The target is orotate phosphoribosyltransferase from Nonlabens.

Target sequence: MNLESRVVNTQKSPEELYNFLTQVENFKQLLPEDAKFELLGDDKFLFGLKGMPEIKLGLKDSIKFTKVILGSLGDKMQFTLTCSIEQLATGSQAQLVFNGDFNAVMAMMIKGPINKFLEQLATGIEKL

Starting minibinder: SEEEKIKKEIKKIADFALGGYSREERIEQLKEFLYPLENGAREEVLDALSTFMKIKVDRKKLFKLAREVFKEELKKLQ

Co-folded model of the target and the binder:
């Protein structure tokens, strides 16, 4: 299963956006105000969106200043969330990709909620 | 009761899966949940539900209650 956000522009440079996303506490700013957010360690956090189970994510890998990869930490769902960053004349272009291996019914159940989540994150990046 | 707790959990999972959908899309999606339950792919539905369930439920009971919940939710929308 592979789902992509729309491509968004931000005024943040690639280095600024990369540094923002690798400080996982900053993800709180990209989530709705009513979302649950709790740091679990330096590179790990828990979040809960309305109607979703709580999800634990951690910084899994990164490539300066072009890619930030978060991975799921629990055993309920196995997935990655990747932000790709490209240099623009002013600022950066970014896209989020959700990737995970799920049975057909599970994929059908989460597709809508995950697309909504990706849109929320993309809009948050756009407003930085 | 135990069954009410289980049904409440199943409804919460259905609400999650239907989040952000229009009424018409929710109807279609509930039919997409019911079809495999009733037409030979129940194990995938039960596996998906079991992934989100906070309590372990006997699979025969989970099947019965999931079918009831999805039908009830579909009826509310139609």
């Amino acid at each position: 299963m592979n789902l992509e956000s729309r491509v968004v522009n931000t005024q943040k440079s690639p280095e600024e956006l990369y540094n923002f996303l690798t400080q996982v506490e900053n993800f709180k700013q990209l989530l709705p105000e009513d979302a649950k957010f709790e740091l679990l360690g330096d590179d790990k956090f828990l979040f809960g969106l309305k109607g979703m189970p709580e999800i634990k994510l951690g910084l899994k890998d990164s490539i300066k200043f072009t890619k930030v990869i978060l991975g799921s930490l629990g055993d309920k769902m196995q997935f990655t969330l990747t932000c790709s960053i490209e240099q623009l004349a002013t600022g950066s272009q970014a896209q989020l990709v959700f990737n995970g291996d799920f049975n057909a019914v599970m994929a059908m159940m989460i597709k809508g909620p995950i697309n909504k989540f990706l849109e929320q994150l993309a809009t948050g990046i756009e407003k930085l | 009761s135990e069954e009410e707790k289980i049904k409440k959990e199943i409804k919460k999972i259905a609400d999650f899966a239907l989040g952000g959908y229009s009424r018409e899309e929710r109807i279609e999606q509930l039919k997409e949940f019911l079809y495999p339950l009733e037409n030979g792919a129940r194990e995938e539905v039960l596996d998906a539900l079991s992934t989100f369930m906070k309590i372990k439920v006997d699979r025969k009971k989970l099947f019965k209650l999931a079918r009831e919940v999805f039908k009830e939710e579909l009826k509310k929308l139609q």

All structures and binding outcomes here are computed predictions, not measurements.

The first candidate is Phe16Lys + Ala48Phe + Thr51Glu + Phe52Asn. Phe16, in the binder's first helix, rests on the target's Met52, Pro53, Ile110 and Pro113. The other three, in the third helix, all touch target Met106, with Phe52 also reaching Pro53, Met77 and Ile110. Predicted binding is sharply reduced, and no reliable complex emerges. Putting polar groups in place of both rings probably spoils a greasy interface, though no one mutation can be blamed.

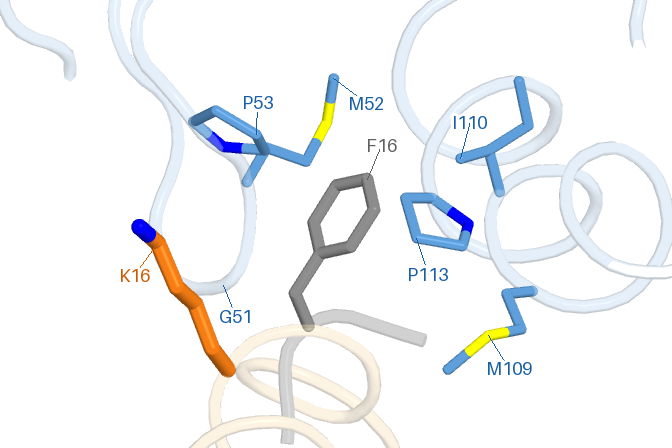
Phe16Lys near target Met52, Pro53, Ile110 and Pro113, with the old side chain gray, the new one orange and target residues blue. Each close-up shows one of several predicted models, with close polar atoms joined by dashes; some don't hold up in repeat predictions, and the text doesn't count them.

Next comes Leu49Phe, at a third-helix position that only grazes target Met109. It reduces predicted binding. The model cannot place this binder with confidence; perhaps a rigid ring fits poorly here.

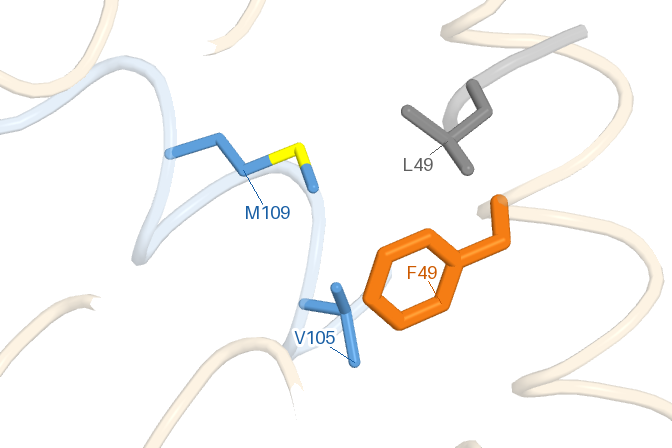
Leu49Phe overlaid on the earlier design's pose, beside target Val105 and Met109.

Ala17Ser + Glu44Asp changes a first-helix residue lying against target Met109 and a third-helix residue lying against target Val105. Predicted binding improves, making this the best design so far. Ser17 adds a hydrogen bond to the Met109 backbone, Asp44 touches Asn103 as well as Val105, and the binder's Gln29 now meets target Met108. Either mutation could be responsible.

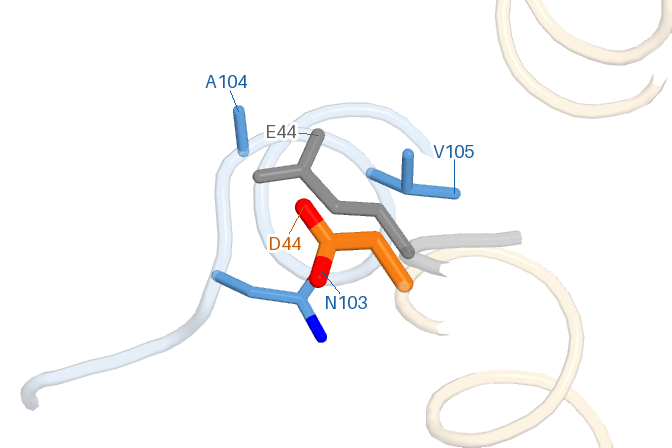
Glu44Asp with target Asn103, Ala104 and Val105.

Ser17Ala + Ala48Ser takes away that new hydroxyl and adds one where Ala48 touches target Met106. The result is a large reduction in predicted binding. Position 17 loses its hydrogen bond and Gln29 leaves Met108, while Ser48 bonds to the Met106 backbone. These modest changes do not readily explain so big a drop.

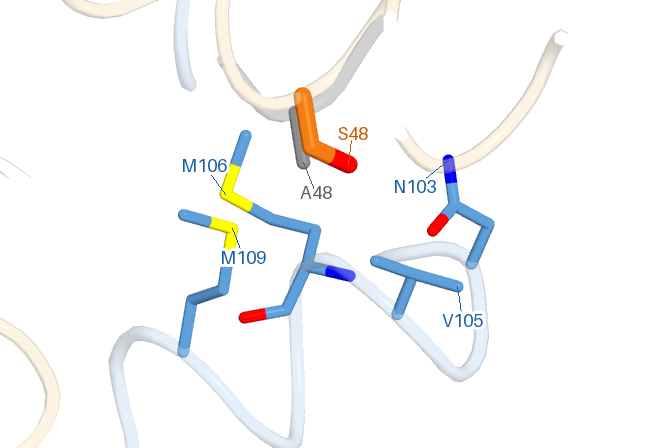
Ala48Ser among target Asn103, Val105, Met106 and Met109.

Phe16Trp enlarges the ring that, in the best design so far, sits on target Met52 and Pro113. Predicted binding is improved, and the mutation is kept. Trp16 holds those contacts and extends to Gly51, Pro53 and Ile110. Its broader ring probably covers more of the nonpolar surface between the target's loop and helix.

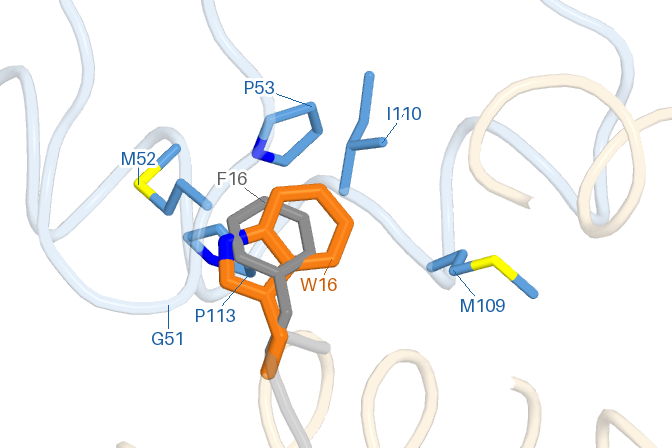
Phe16Trp against target Gly51, Met52, Pro53, Ile110 and Pro113.

Ser17Phe + Glu32Ile + Asp44Val + Phe52Tyr touches all three binder helices. On the target, Ser17 bonds to Met109, Glu32 leans on Met108, Asp44 meets Asn103 and Val105, and Phe52 fills a methionine-rich patch around Met106. Predicted binding falls steeply, with no dependable pose. Crowding at the small position 17 is one possible cause among several.

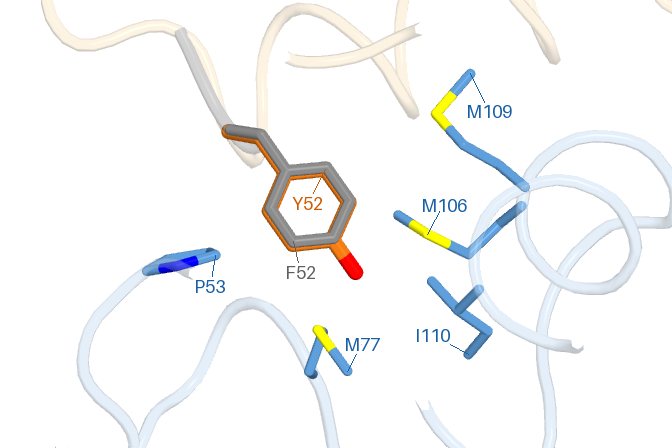
Phe52Tyr overlaid on the earlier design's pose, with target Pro53, Met77, Met106, Met109 and Ile110.

The next candidate is Tyr21Asp + Phe33Ile + Ala48Phe + Phe52Val. Tyr21, in a binder loop, hydrogen-bonds to the backbone of target Gly112, and the other three all touch target Met109. Predicted binding is greatly reduced. The binder shifts: Asp21 has no lasting contact, Val52 retains only Pro53, and Trp16 loses Ile110. Phe48 now reaches Met106, Met109 and Ile110, so its bulk may be pushing the binder out of register.

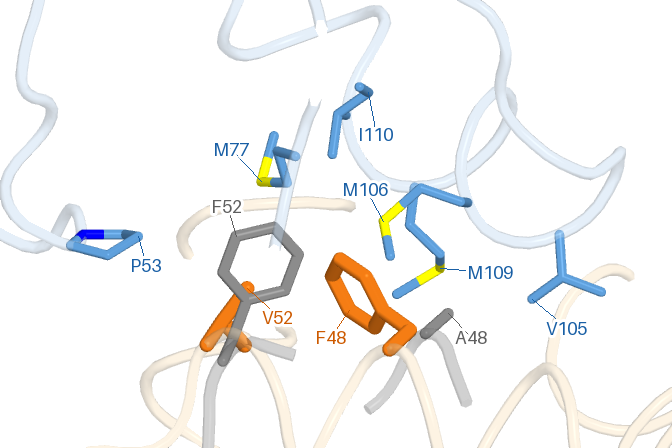
Phe52Val and Ala48Phe near target Pro53, Met106, Met109 and Ile110.

Phe33Leu + Leu49Phe swaps the side chains of two binder residues that both touch target Met109. This reduces predicted binding. Both still meet Met109 and Leu33 adds Met108, but the binder's Tyr21 no longer rests against Gly112. Leu49Phe was also unfavorable alone, which makes it the likelier cause.

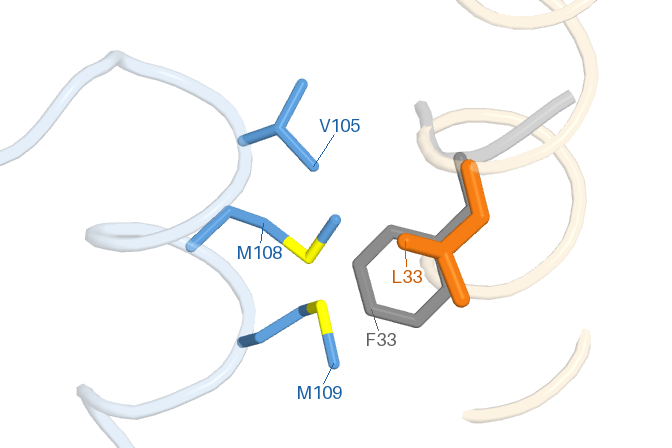
Phe33Leu beside target Val105, Met108 and Met109.

Gln29Met alters a second-helix residue that just brushes target Met108. Predicted binding improves, and Met29 joins the best design so far. The contact remains faint, so it explains little, although a nonpolar side chain may be a better neighbor for methionine than an amide is.

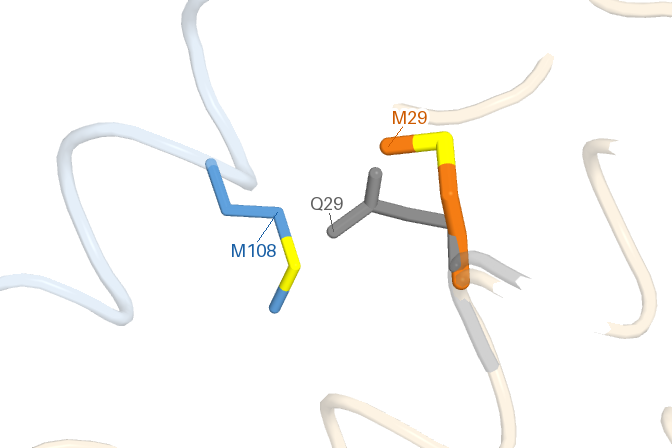
Gln29Met next to target Met108.

Trp16Asp replaces the ring spanning target Gly51, Met52, Ile110 and Pro113. A large reduction in predicted binding follows. Asp16 touches Lys50 and bonds to the Gly51 backbone, but gives up the hydrophobic contacts, and the binder's Tyr21 comes away from Gly112. A hydrogen bond is apparently poor compensation for the lost nonpolar surface.

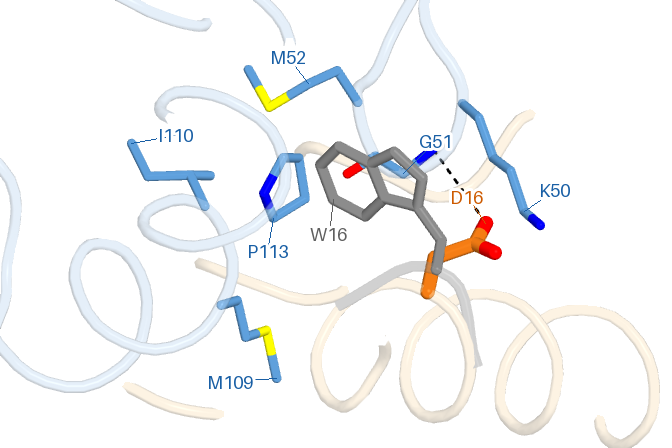
Trp16Asp with target Lys50, Gly51, Met52, Ile110 and Pro113.

In Lys12Arg + Ser17Ala + Gly19Asp + Phe52Leu, first-helix Lys12 and loop residue Gly19 start without stable target contacts. Ser17 bonds to target Met109, and Phe52 touches target Pro53, Met77, Met106, Met109 and Ile110. Predicted binding is improved, and all four mutations carry forward. Arg12 hydrogen-bonds to the Gly51 backbone, Asp19 forms a salt bridge and a backbone hydrogen bond with Lys116, and Leu52 keeps Met106, Met109 and Ile110. The new polar links may outweigh the hydrogen bonds lost at binder positions 17 and 21, but the contributions cannot be separated.

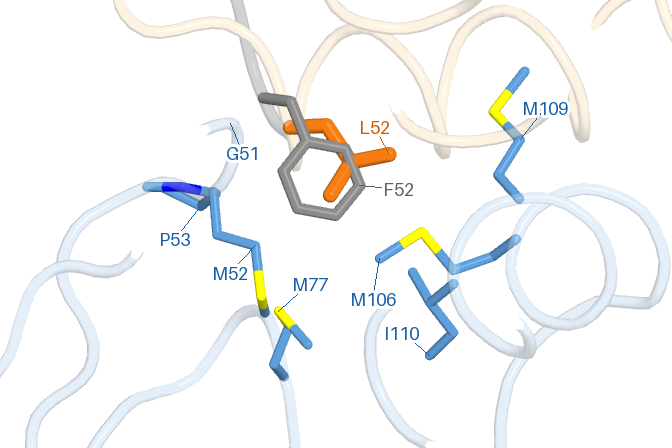
Phe52Leu near target Pro53, Met77, Met106, Met109 and Ile110.

Ala48Ser now appears alone, at a position touching target Val105 and Met106. Predicted binding is essentially unchanged, so Ala48 stays. Ser48 bonds to Asn103 and the Met106 backbone, while the binder's Asp44 loses its own bond to Asn103, which may make for an even trade. Both halves of Ser17Ala + Ala48Ser have now been tolerated, suggesting that the earlier drop depended on the surrounding sequence.

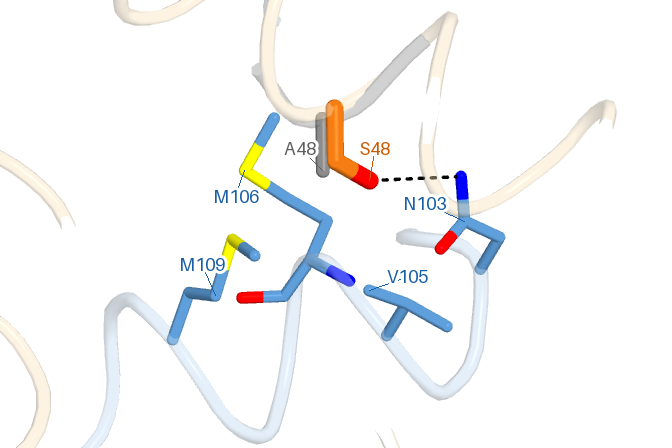
Ala48Ser with target Asn103, Val105, Met106 and Met109.

Ala17Val + Asp19Trp + Met29Phe + Leu52Val changes the binder's partners for target Met109, Lys116, Met108 and the Met106 patch, respectively. Predicted binding drops heavily. Trp19 lies against Met52 and Lys116 but cannot form a salt bridge, Val52 reaches only Met106, and Arg12 loses its bond to Gly51. Together these losses probably exceed anything Phe29 gains by reaching Met109.

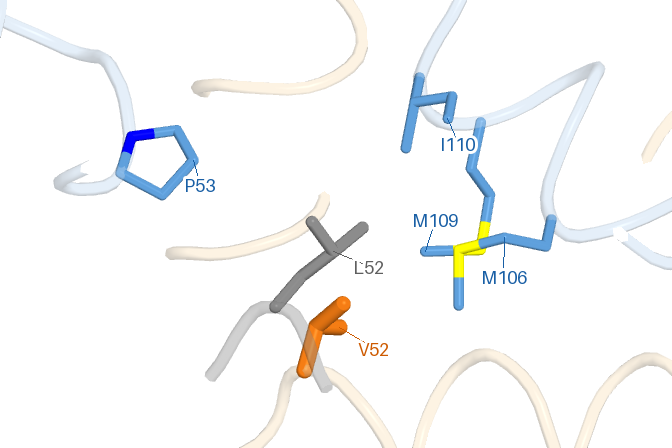
Leu52Val beside target Pro53, Met106, Met109 and Ile110.

Next is Trp16Glu + Tyr21Leu + Met29Thr + Lys54Gly. Trp16 covers the target surface from Gly51 to Pro113, Tyr21 and Met29 rest on target Gly112 and Met108, and loop residue Lys54 skims target Met52. Predicted binding is much reduced, and the model finds no convincing arrangement. Given the result for Trp16Asp, another acid at position 16 is the leading suspect.

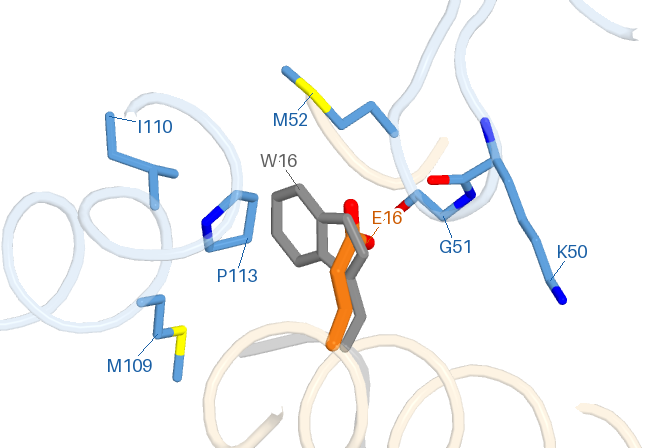
Trp16Glu overlaid on the earlier design's pose, near target Gly51, Met52, Ile110 and Pro113.

Leu52Tyr puts a ring back where leucine meets target Met106, Met109 and Ile110. Predicted binding is reduced. Tyr52 keeps those contacts, adds Met77 and bonds to the Met106 backbone, so lost contacts are not the explanation. Burying a hydroxyl in this greasy patch may cost more than the bond returns.

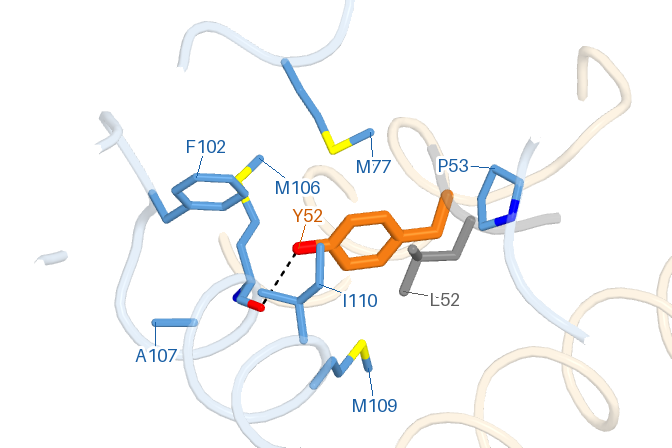
Leu52Tyr among target Met77, Met106, Met109 and Ile110.

Asp19Trp + Phe33Tyr replaces the charged partner of target Lys116 and the ring resting on target Met108 and Met109. The pair reduces predicted binding. Tyr33 keeps the same neighbors, whereas Trp19 touches Lys116 without the salt bridge or hydrogen bond. That loss is the more visible cause, though the added hydroxyl could contribute.

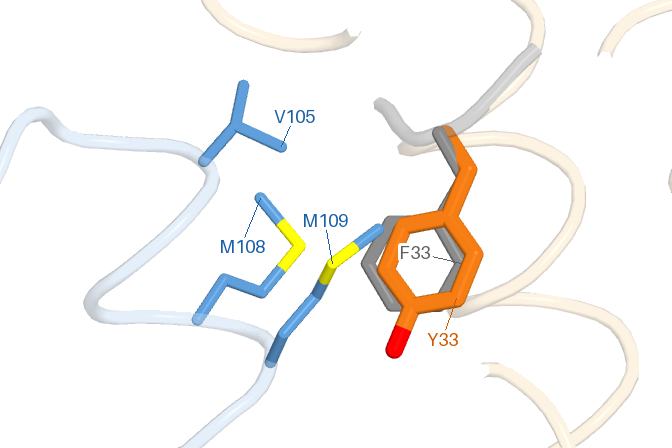
Phe33Tyr with target Val105, Met108 and Met109.

Leu49Met + Lys54Leu changes one binder residue touching target Met109 and another at the fringe of target Met52. Predicted binding stays about level, and neither mutation is kept. Met49 still meets Met109 and Leu54 picks up Pro53, while the binder's Thr51 loses Met77. A flexible methionine seems to fit position 49 more easily than phenylalanine does.

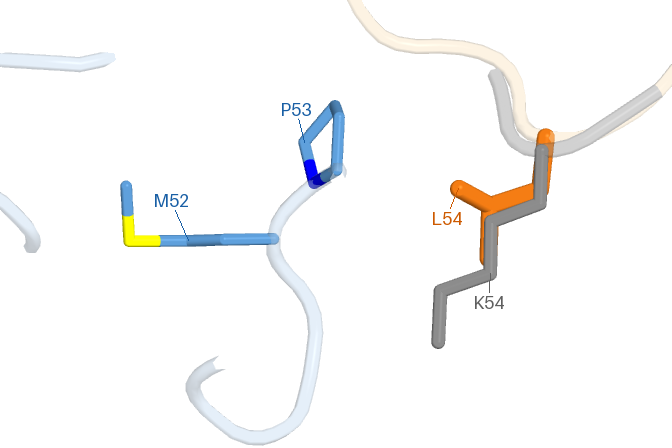
Lys54Leu beside target Met52 and Pro53.

Ala17Val + Phe33Pro + Asp44Gln + Leu52Phe alters three binder residues that touch target Met109, along with Asp44, which meets target Asn103 and Val105. Predicted binding is strongly reduced, and no trustworthy pose is found. Proline may disrupt the binder's second helix, though the other mutations could share the blame.

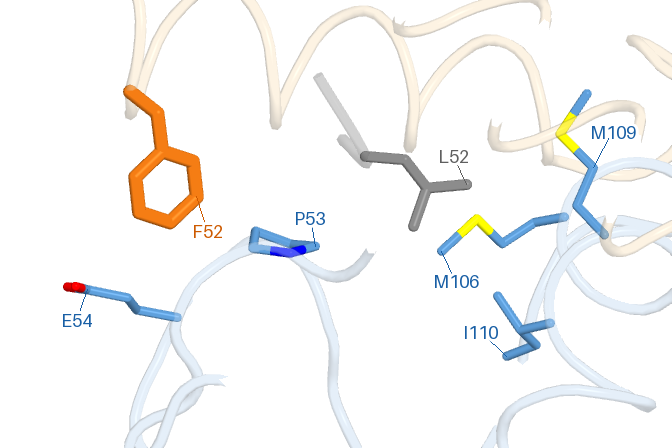
Leu52Phe overlaid on the earlier design's pose, near target Pro53, Met106, Met109 and Ile110.

The best design overall is the one produced by Lys12Arg + Ser17Ala + Gly19Asp + Phe52Leu. It differs from the start by Lys12Arg + Phe16Trp + Gly19Asp + Gln29Met + Glu44Asp + Phe52Leu, with greatly improved predicted binding and a confidently modelled interface.

Final sequence: SEEEKIKKEIKRIADWALDGYSREERIEMLKEFLYPLENGAREDVLDALSTLMKIKVDRKKLFKLAREVFKEELKKLQ

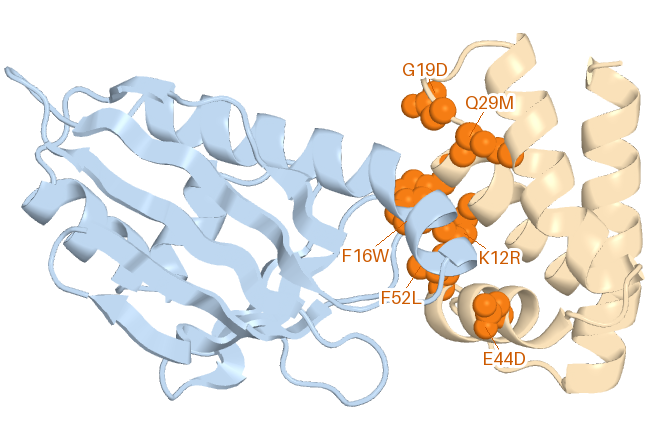
The whole final complex, with the target pale blue, the binder pale orange and side chains that differ from the start as orange spheres.

The predictions favor a binder that covers the target's hydrophobic helical surface at Val105, Met106, Met108, Met109 and Ile110, along with nearby Met52 and Pro113. Binder position 16 wants a large aromatic, with tryptophan ahead of phenylalanine. Position 52 suits leucine or phenylalanine, and position 29 prefers methionine to glutamine. Small residues at 17 and 48, Phe33, and leucine or methionine at 49 complete the core, while Tyr21 rests on target Gly112.

Polar side chains appear to belong at the rim: Arg12 by the target's Gly51 backbone, Asp19 by Lys116 and Asp44 by Asn103, although each arrived with other mutations. The predictions disfavor charge at 16, phenylalanine at 49 and tyrosine at 52. On weaker evidence from combined mutations, they also disfavor bulk at 17 or 48, valine at 52 and giving up the salt bridge at 19.